The target is a predicted pPIWI-associating nuclease group 2 domain-containing protein from Novosphingobium sp. AAP83.

Target sequence: MFTAVSNLTLDDYPVLNAWDDLDALSSRTIFEGIEAIPGGIVFDEDGHFEVAATIYVTLNYGGSRDEVSMSDSYPAMIYGKVDDLLNVDISECSFDTHSFYSDE

Starting nanobody, numbered sequentially along the chain: QVQLQESGGGLVQAGGSLRLSCAASGSVTSGFVFGWYRQAPGKQRELVAVIPGRRSNYADSVKGRFTISRDNAKNTVYLQMDSLRPEDTAVYYCNAYDPRQGKVEYWGQGTQVTVSS

A model of the two together, with the target as the first chain:
């Protein structure tokens, strides 16, 4: 489970489909990785799961010649299903960017 | 619509300090990203400081000497410039945008900073 989460990249549709809110935060937002939070897994009776995770990004401001960079991280939830053969299928990610707008 | 107005520029001797202000008016929220840019004669405009949310970062050339801050109650962003050098001489521009509105940018008209040796 945690390996499946840590292997997620922008090439995976669940990540790509959720990316716009992070991409909006800077001139050029870079995906750095997703890490599951230990003990943050919940399963239901049908093998559906939710995993609490953290997404790590680099936020870049300015242009290509005068870029100023900041590392940041945001809460994530990873959703999927484990089948009868214990295969993990990640179907959806959500990224919580509220901390970027913290005074709202 | 957002309007930005810089103030606080002037003439200062090397080693001195200035504080620039950028007053924002209109449809401004705390989620706006603010930055200070500068443009010296014959040079391209360059980002010197940015404050997305409550965190800030700086160009290497000003790190440790300049401090950006914001007061959301007053919709005002500041640039404290210490240990000024002749190479800091430029027009300084305030920039802002709202990430939730497609990164439409707003610019002030600029304030001149001149650092004499």
């Amino acid at each position: 489970m945690f390996t499946a989460v840590s292997n997620l990249t922008l090439d995976d549709y669940p990540v790509l489909n959720a990316w716009d809110d992070l991409d909006a935060l800077s001139s050029r937002t870079i995906f750095e990785g997703i890490e599951a939070i230990p003990g943050g897994i919940v399963f239901d009776e049908d093998g559906h799961f939710e995993v609490a995770a953290t997404i790590y990004v680099t936020l870049n401001y300015g242009g290509s010649r005068d870029e100023v960079s900041m590392s940041d991280s945001y809460p994530a939830m990873i959703y999927g299903k484990v089948d009868d053969l214990l295969n993990v299928d990640i179907s959806e990610c959500s990224f919580d960017t509220h901390s970027f707008y913290s005074d709202e | 619509q957002v309007q930005l107005q810089e103030s606080g520029g002037g003439l200062v001797q090397a080693g001195g300090s200035l504080r620039l202000s950028c007053a924002a008016s209109g449809s401004v929220t705390s989620g706006f990203v603010f930055g200070w840019y500068r443009q010296a004669p014959g040079k391209q405009r360059e980002l010197v400081a940015v404050i997305p949310g409550r965190r800030s970062n700086y160009a290497d050339s000003v790190k440790g000497r300049f401090t950006i801050s914001r007061d959301n109650a007053k919709n005002t962003v500041y640039l404290q410039m210490d240990s000024l050098r002749p190479e800091d001489t430029a027009v300084y521009y305030c920039n802002a945008y709202d990430p939730r509105q497609g990164k439409v940018e707003y610019w002030g008209q600029g304030t001149q900073v001149t650092v004499s040796s």

All structures and binding outcomes here are computed predictions, with no affinity measurements behind them.

## Round 1

With tryptophan in place of Tyr97 in CDR3, predicted binding moves upward from the starting design. The tyrosine only grazes the target's Leu25, Ser26, Ser27 and Tyr61, whereas tryptophan settles against Leu25, Ser26 and Tyr61. Its larger ring probably fills space that tyrosine leaves open. This becomes the running best.

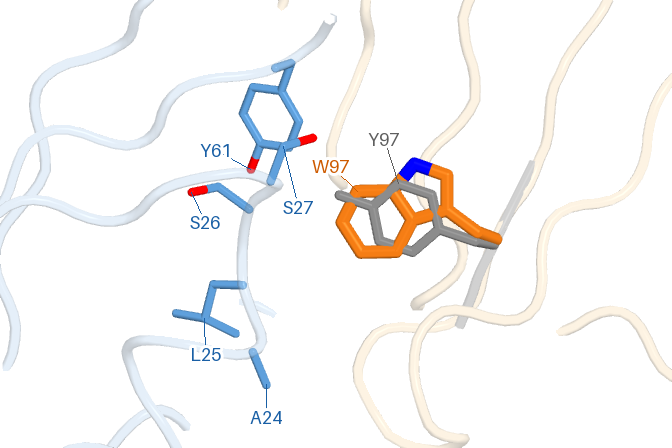
Tryptophan (orange) in place of Tyr97 (gray), with target residues (blue) including Leu25, Ser26 and Tyr61. Only one of the repeated predictions is pictured each time, with dashes for its possible hydrogen bonds; the text goes by what most predictions agree on, which may be fewer bonds.

## Round 2

My expectation is that histidine in place of Gly31 in CDR1 weakens binding. The glycine lies at the edge of the target's Phe100 and Tyr101. Histidine reaches Tyr101, but the binder's Pro99 loses target Ala24 and Leu25, as though the added bulk displaces CDR3. The mutation is dropped.

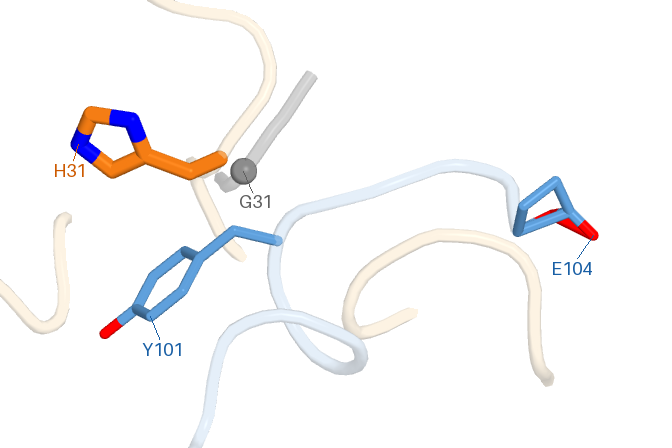
Histidine in place of Gly31, with target Tyr101 and Glu104.

## Round 3

Our model suggests that leucine in place of Val50, tyrosine in place of Arg54 and leucine in place of Arg100 together greatly hinder recognition of the target. The original residues touch target Tyr61 and Val68, Asp103, and Tyr101, respectively. The variant has no reliable bound structure, so the contacts cannot identify a cause. None is kept.

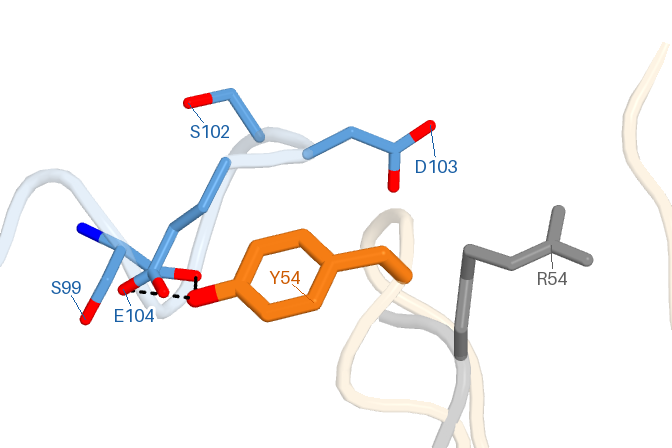
Tyrosine in place of Arg54, with target Ser99, Ser102, Asp103 and Glu104.

## Round 4

Against the target, phenylalanine in place of Tyr58 in CDR2 makes for an essentially unchanged binder in the prediction. Either ring only brushes target Val68, so the hydroxyl seems to contribute little. A new hydrogen bond from binder Ser30 to the backbone of target Asp103 brings no evident benefit. Tyr58 stays.

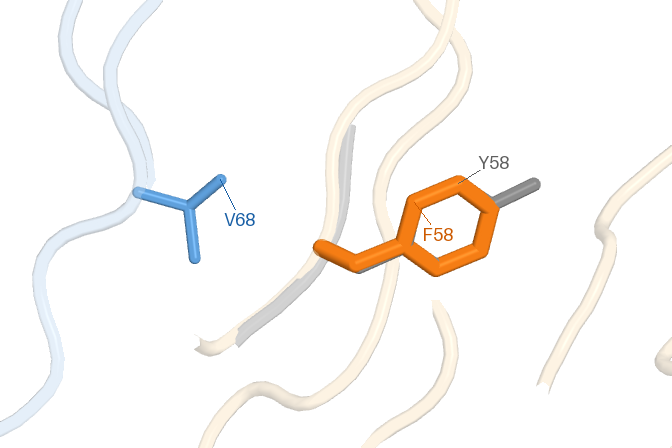
Phenylalanine in place of Tyr58, with target Val68.

## Round 5

For serine in place of Pro52, tryptophan in place of Pro99 and glutamine in place of Lys103, predicted affinity declines steeply from the running best. In CDR2, Ser52 keeps target Phe100 but gives up Tyr61 and Met70. In CDR3, Trp99 leaves the target's helical Ala24, Leu25, Phe100 and Tyr101 for Ser26, Ser27 and Tyr61. Gln103 loses the lysine's hydrogen bonds to the backbone of target Asp23 and Ser26. Any of these losses could matter, and the set is discarded.

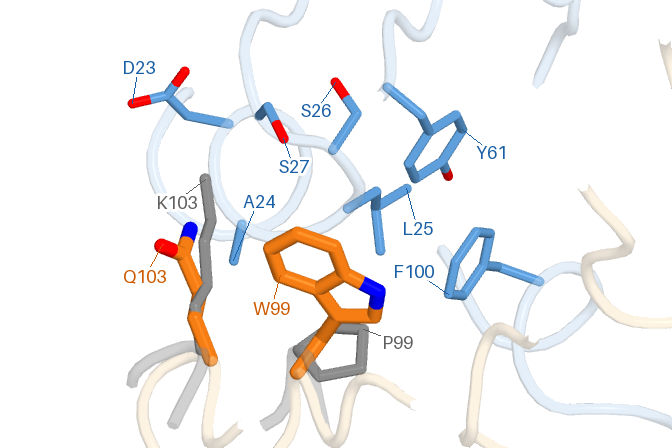
Tryptophan in place of Pro99 and glutamine in place of Lys103, with target Asp23 to Ser27, Tyr61 and Phe100.

## Round 6

Next come serine in place of Gly31, tyrosine in place of Arg54 and tryptophan in place of Arg100. This binder is predicted to bind far more weakly than the running best, and its placement is too uncertain to read contacts from. As in round 3, it lacks the arginines that meet target Asp103 and Tyr101. Losing their charge near acidic target residues may hurt, but neither is tested alone here. Nothing carries forward.

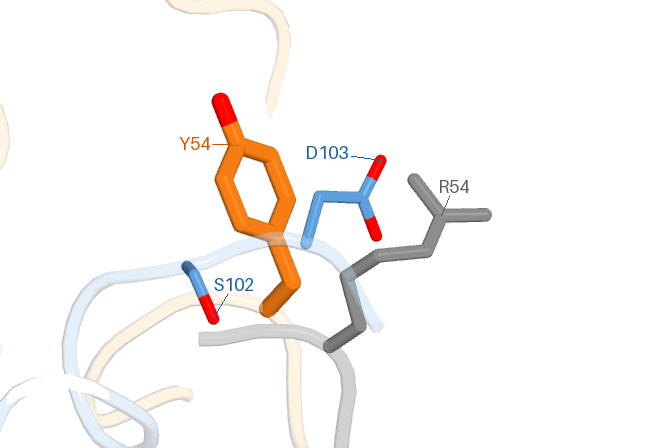
Tyrosine in place of Arg54, with target Ser102 and Asp103.

## Round 7

With asparagine in place of Arg55 in CDR2, predicted binding hardly moves. Arginine lies against Met70 on a target strand, hydrogen-bonds to the Ser71 backbone and forms a salt bridge with Asp72. Asparagine keeps only Met70, which binder Asn57 now loses. The polar contacts seem dispensable, perhaps because water competes for them. Arg55 remains for now.

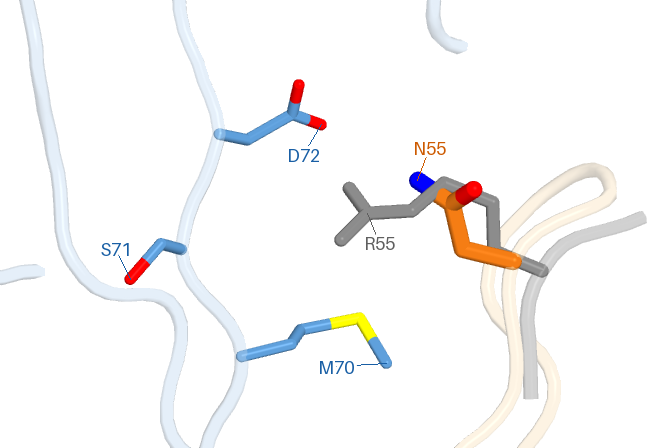
Asparagine in place of Arg55, with target Met70, Ser71 and Asp72.

## Round 8

I expect that threonine in place of Val50 in CDR2 weakens binding. Valine rests against the target's Tyr61 and Val68, while threonine keeps only Tyr61. The two side chains have nearly the same shape, so the likely cost is trading a methyl for a hydroxyl on a hydrophobic patch. Val50 stays.

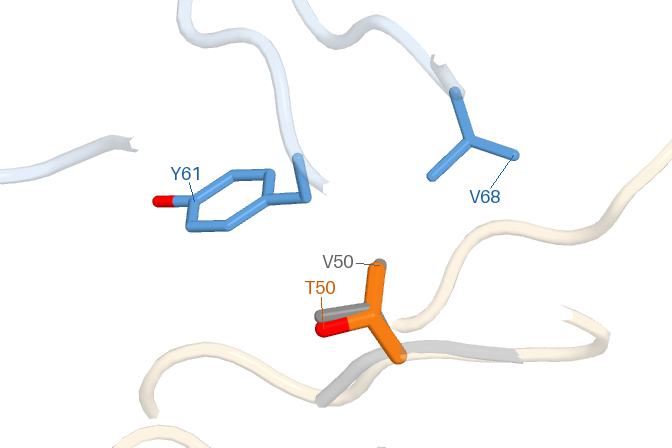
Threonine in place of Val50, with target Tyr61 and Val68.

## Round 9

The model suggests that glutamine in place of Arg55, tyrosine in place of Trp97 and leucine in place of Arg100 together hinder recognition. Gln55 keeps target Met70 and hydrogen-bonds to Asp72, and Leu100 still meets target Tyr101. Tyr97 holds target Tyr61 but loses Leu25 and Ser26. Undoing round 1 plausibly explains some of the decline, though the other mutations may contribute. The running best stands.

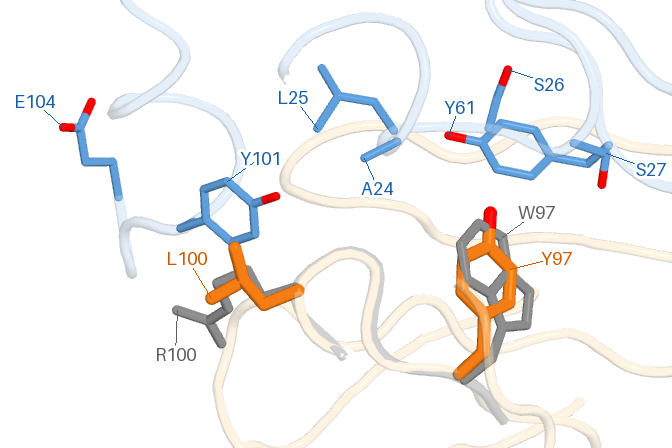
Tyrosine in place of Trp97 and leucine in place of Arg100, with target Ala24 to Ser27, Tyr61, Tyr101 and Glu104.

## Round 10

Lysine in place of Gly31 makes for a much worse binder in the prediction. It gains contact with target Tyr101, but binder Val33 loses target Phe100, and binder Pro99 loses both Leu25 and Phe100. As with histidine, a side chain here appears to disturb the hydrophobic contacts nearby. The lysine is not kept.

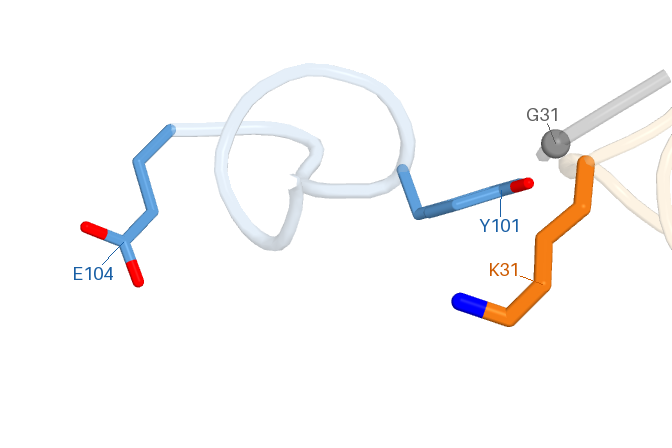
Lysine in place of Gly31, with target Tyr101 and Glu104.

## Round 11

For phenylalanine in place of Gly31, predicted affinity falls far below the running best. The ring meets target Tyr101, while binder Pro99 again parts from target Ala24 and Leu25. Polar, charged and hydrophobic replacements all cost something, which points to limited room or a need for glycine's backbone flexibility. Gly31 stays.

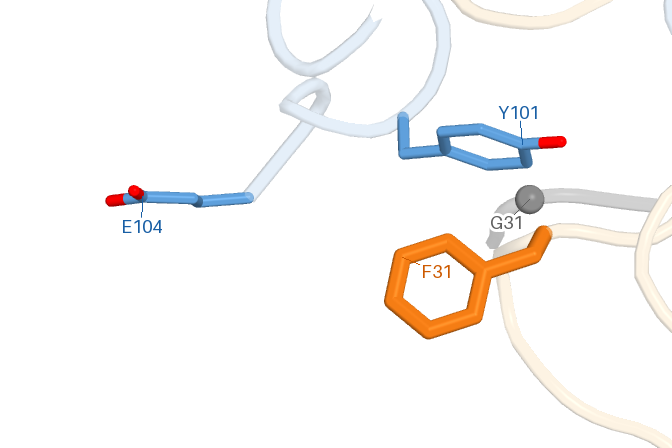
Phenylalanine in place of Gly31, with target Tyr101 and Glu104.

## Round 12

This round evaluates histidine in place of Gly31, leucine in place of Arg55 and tyrosine in place of Ala59. The variant is expected to bind much more weakly than the running best. Arg55 normally meets target Met70 to Asp72, and Ala59 skims target Val68, but the new contacts cannot be modelled dependably. His31 is already unfavorable alone, and the share of the others is unknown. All are dropped.

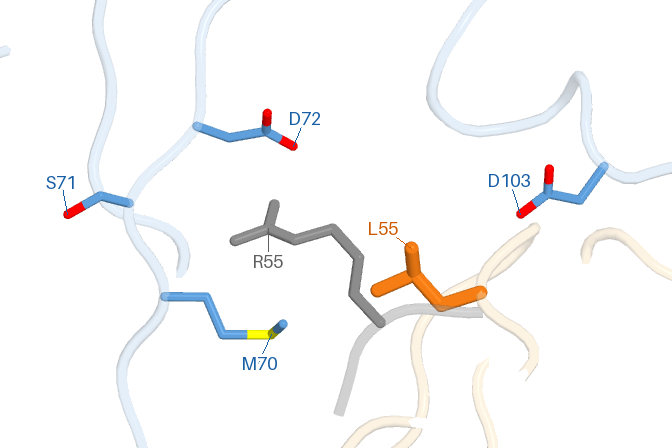
Leucine in place of Arg55, overlaid on the earlier design's pose, with target Met70, Ser71, Asp72 and Asp103.

## Round 13

With asparagine in place of Pro52 in CDR2, predicted binding moves upward. Proline touches target Tyr61, Met70 and Phe100. Asparagine retains the latter two and hydrogen-bonds to Tyr61. Nearby, binder Val50 gains target Met70, and binder Arg54 forms a salt bridge with target Asp72. Removing proline's backbone constraint may let the loop settle more closely. This is the new running best.

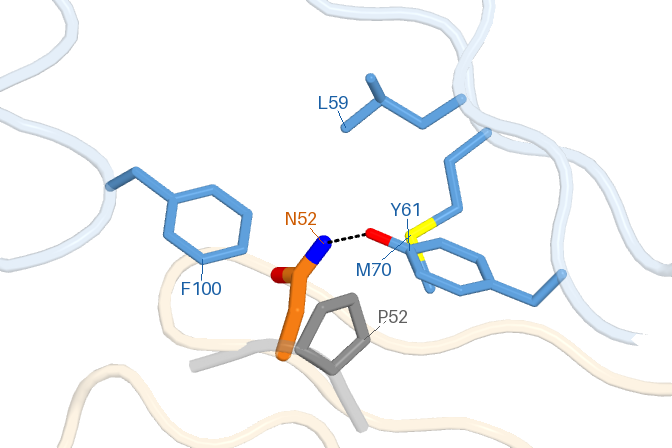
Asparagine in place of Pro52, with target Leu59, Tyr61, Met70 and Phe100.

## Round 14

My prediction is that leucine in place of Pro99 in CDR3 greatly weakens binding. Proline nestles among the target's Ala24, Leu25 and Phe100, whereas leucine touches Leu25 and Ser26. Binder Val33 also loses target Phe100, and Trp97 loses target Ser26. Tryptophan shifts toward Ser26 too in round 5, suggesting that the site needs proline's compact, rigid shape. Pro99 stays.

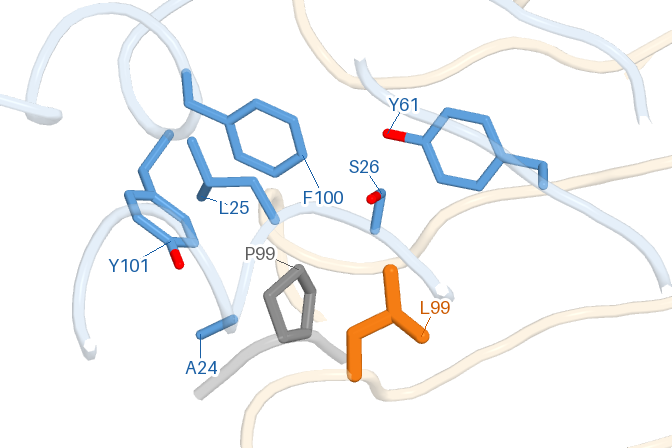
Leucine in place of Pro99, with target Ala24, Leu25, Ser26, Tyr61, Phe100 and Tyr101.

## Round 15

Our model suggests that asparagine in place of Arg54 in CDR2 hinders recognition. In the running best, this arginine stretches along target Tyr74 and Phe100, pairs with Asp72 and hydrogen-bonds to Ser99. Asparagine makes no lasting contact, probably because it lacks both the reach and the charge. Arg54 is retained.

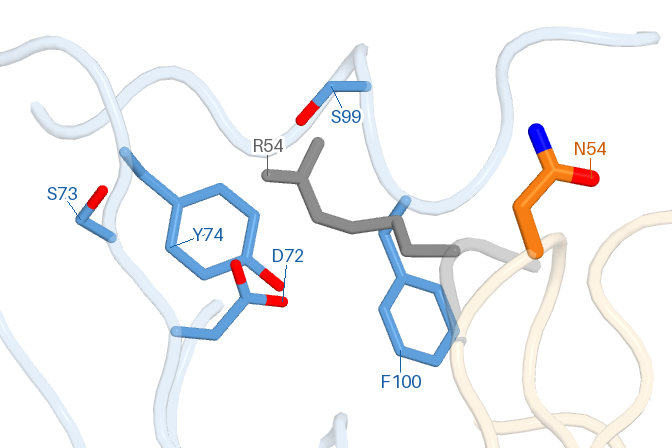
Asparagine in place of Arg54, with target Asp72, Ser73, Tyr74, Ser99 and Phe100.

## Round 16

Histidine in place of Thr29, aspartate in place of Ser30 and leucine in place of Gly53 make for a binder predicted to be about unchanged. In CDR1, position 29 loses its hydrogen bond to target Glu104, and position 30 loses target Asp103. In CDR2, Leu53 lies against target Phe100, Tyr101 and Ser102, where glycine only skims Phe100. Gains and losses may cancel, and the set is not adopted.

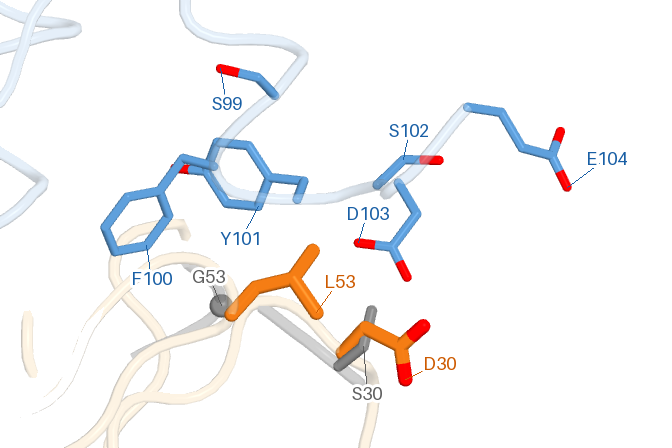
Leucine in place of Gly53 and aspartate in place of Ser30, with target Ser99 to Glu104.

## Round 17

For histidine in place of Gly53, glutamine in place of Arg55 and glutamate in place of Val104, predicted affinity improves over the running best. His53 covers target Phe100, Tyr101 and Ser102 and hydrogen-bonds to the side chain and backbone of Asp103. Gln55 keeps target Met70 and the Ser71 backbone bond, and meets Asp72 with a hydrogen bond instead of a salt bridge. Binder position 104, in CDR3, has no stable contact before or after.

Histidine's mix of ring surface and polar groups suits this stretch of the target, but no variant isolates its effect. All three mutations enter the running best.

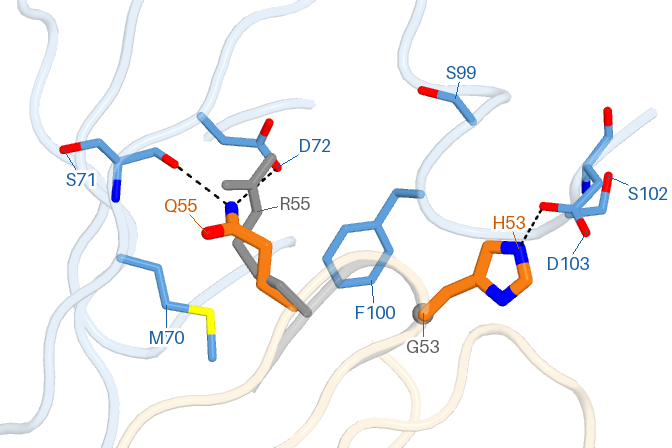
Glutamine in place of Arg55 and histidine in place of Gly53, with target Met70 to Asp72, Ser99, Phe100, Ser102 and Asp103.

## Round 18

Tryptophan in place of Val50 gives a design predicted to bind far more weakly than the running best. Like threonine, it keeps target Tyr61 and loses Val68. Binder Arg54 also loses contacts with target Asp72, Ser73 and Tyr74, suggesting that the large ring pushes CDR2 out of position. Val50 stays.

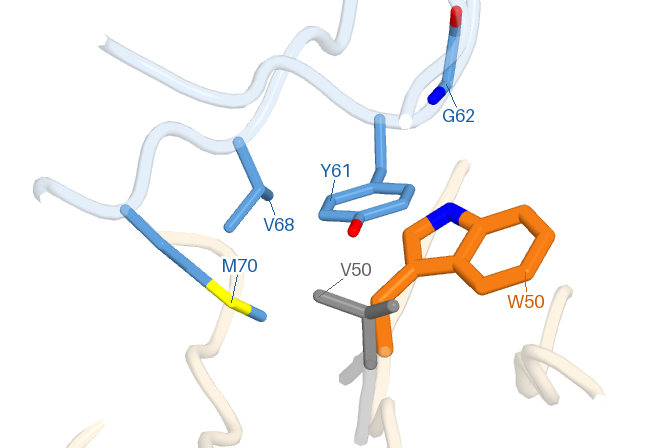
Tryptophan in place of Val50, with target Tyr61, Gly62, Val68 and Met70.

## What the target wants

The best design overall comes from round 17 and is predicted to bind far better than the start. Its confidently modelled complex carries the binder mutations Asn52, His53, Gln55, Trp97 and Glu104.

Final sequence: QVQLQESGGGLVQAGGSLRLSCAASGSVTSGFVFGWYRQAPGKQRELVAVINHRQSNYADSVKGRFTISRDNAKNTVYLQMDSLRPEDTAVYYCNAWDPRQGKEEYWGQGTQVTVSS

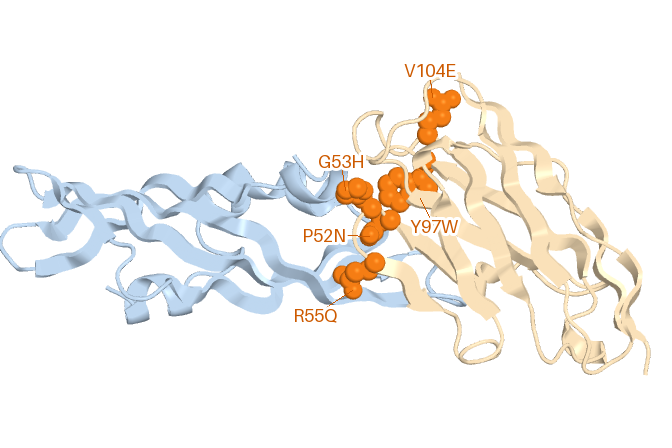
The final complex, with the target pale blue, the binder pale orange and the mutated side chains as orange spheres.

The predictions favor a close fit around the target's Tyr61 and Phe100. That means a small hydrophobic valine at binder position 50, against target Tyr61 and Val68, and a hydrogen-bonding asparagine at 52. In CDR3, they favor a large tryptophan at 97 beside target Ser26 and Tyr61, and a compact proline at 99 against target Ala24, Leu25 and Phe100.

Toward the target's Asp72, they favor a long, positive arginine at binder position 54, while 55 tolerates neutral amides. Position 53 has room for a side chain, and histidine there reaches target Asp103, although its benefit is predicted only in combination. Binder Val33, Gln44, Leu47, Asn57, Arg100 and Lys103 also line the modelled interface, but none is mutated alone.

The predictions argue against bulky replacements for binder Gly31, a polar or oversized residue at 50, a short neutral one at 54, and larger side chains at 99. A new contact appears to be of little use when it displaces those around it.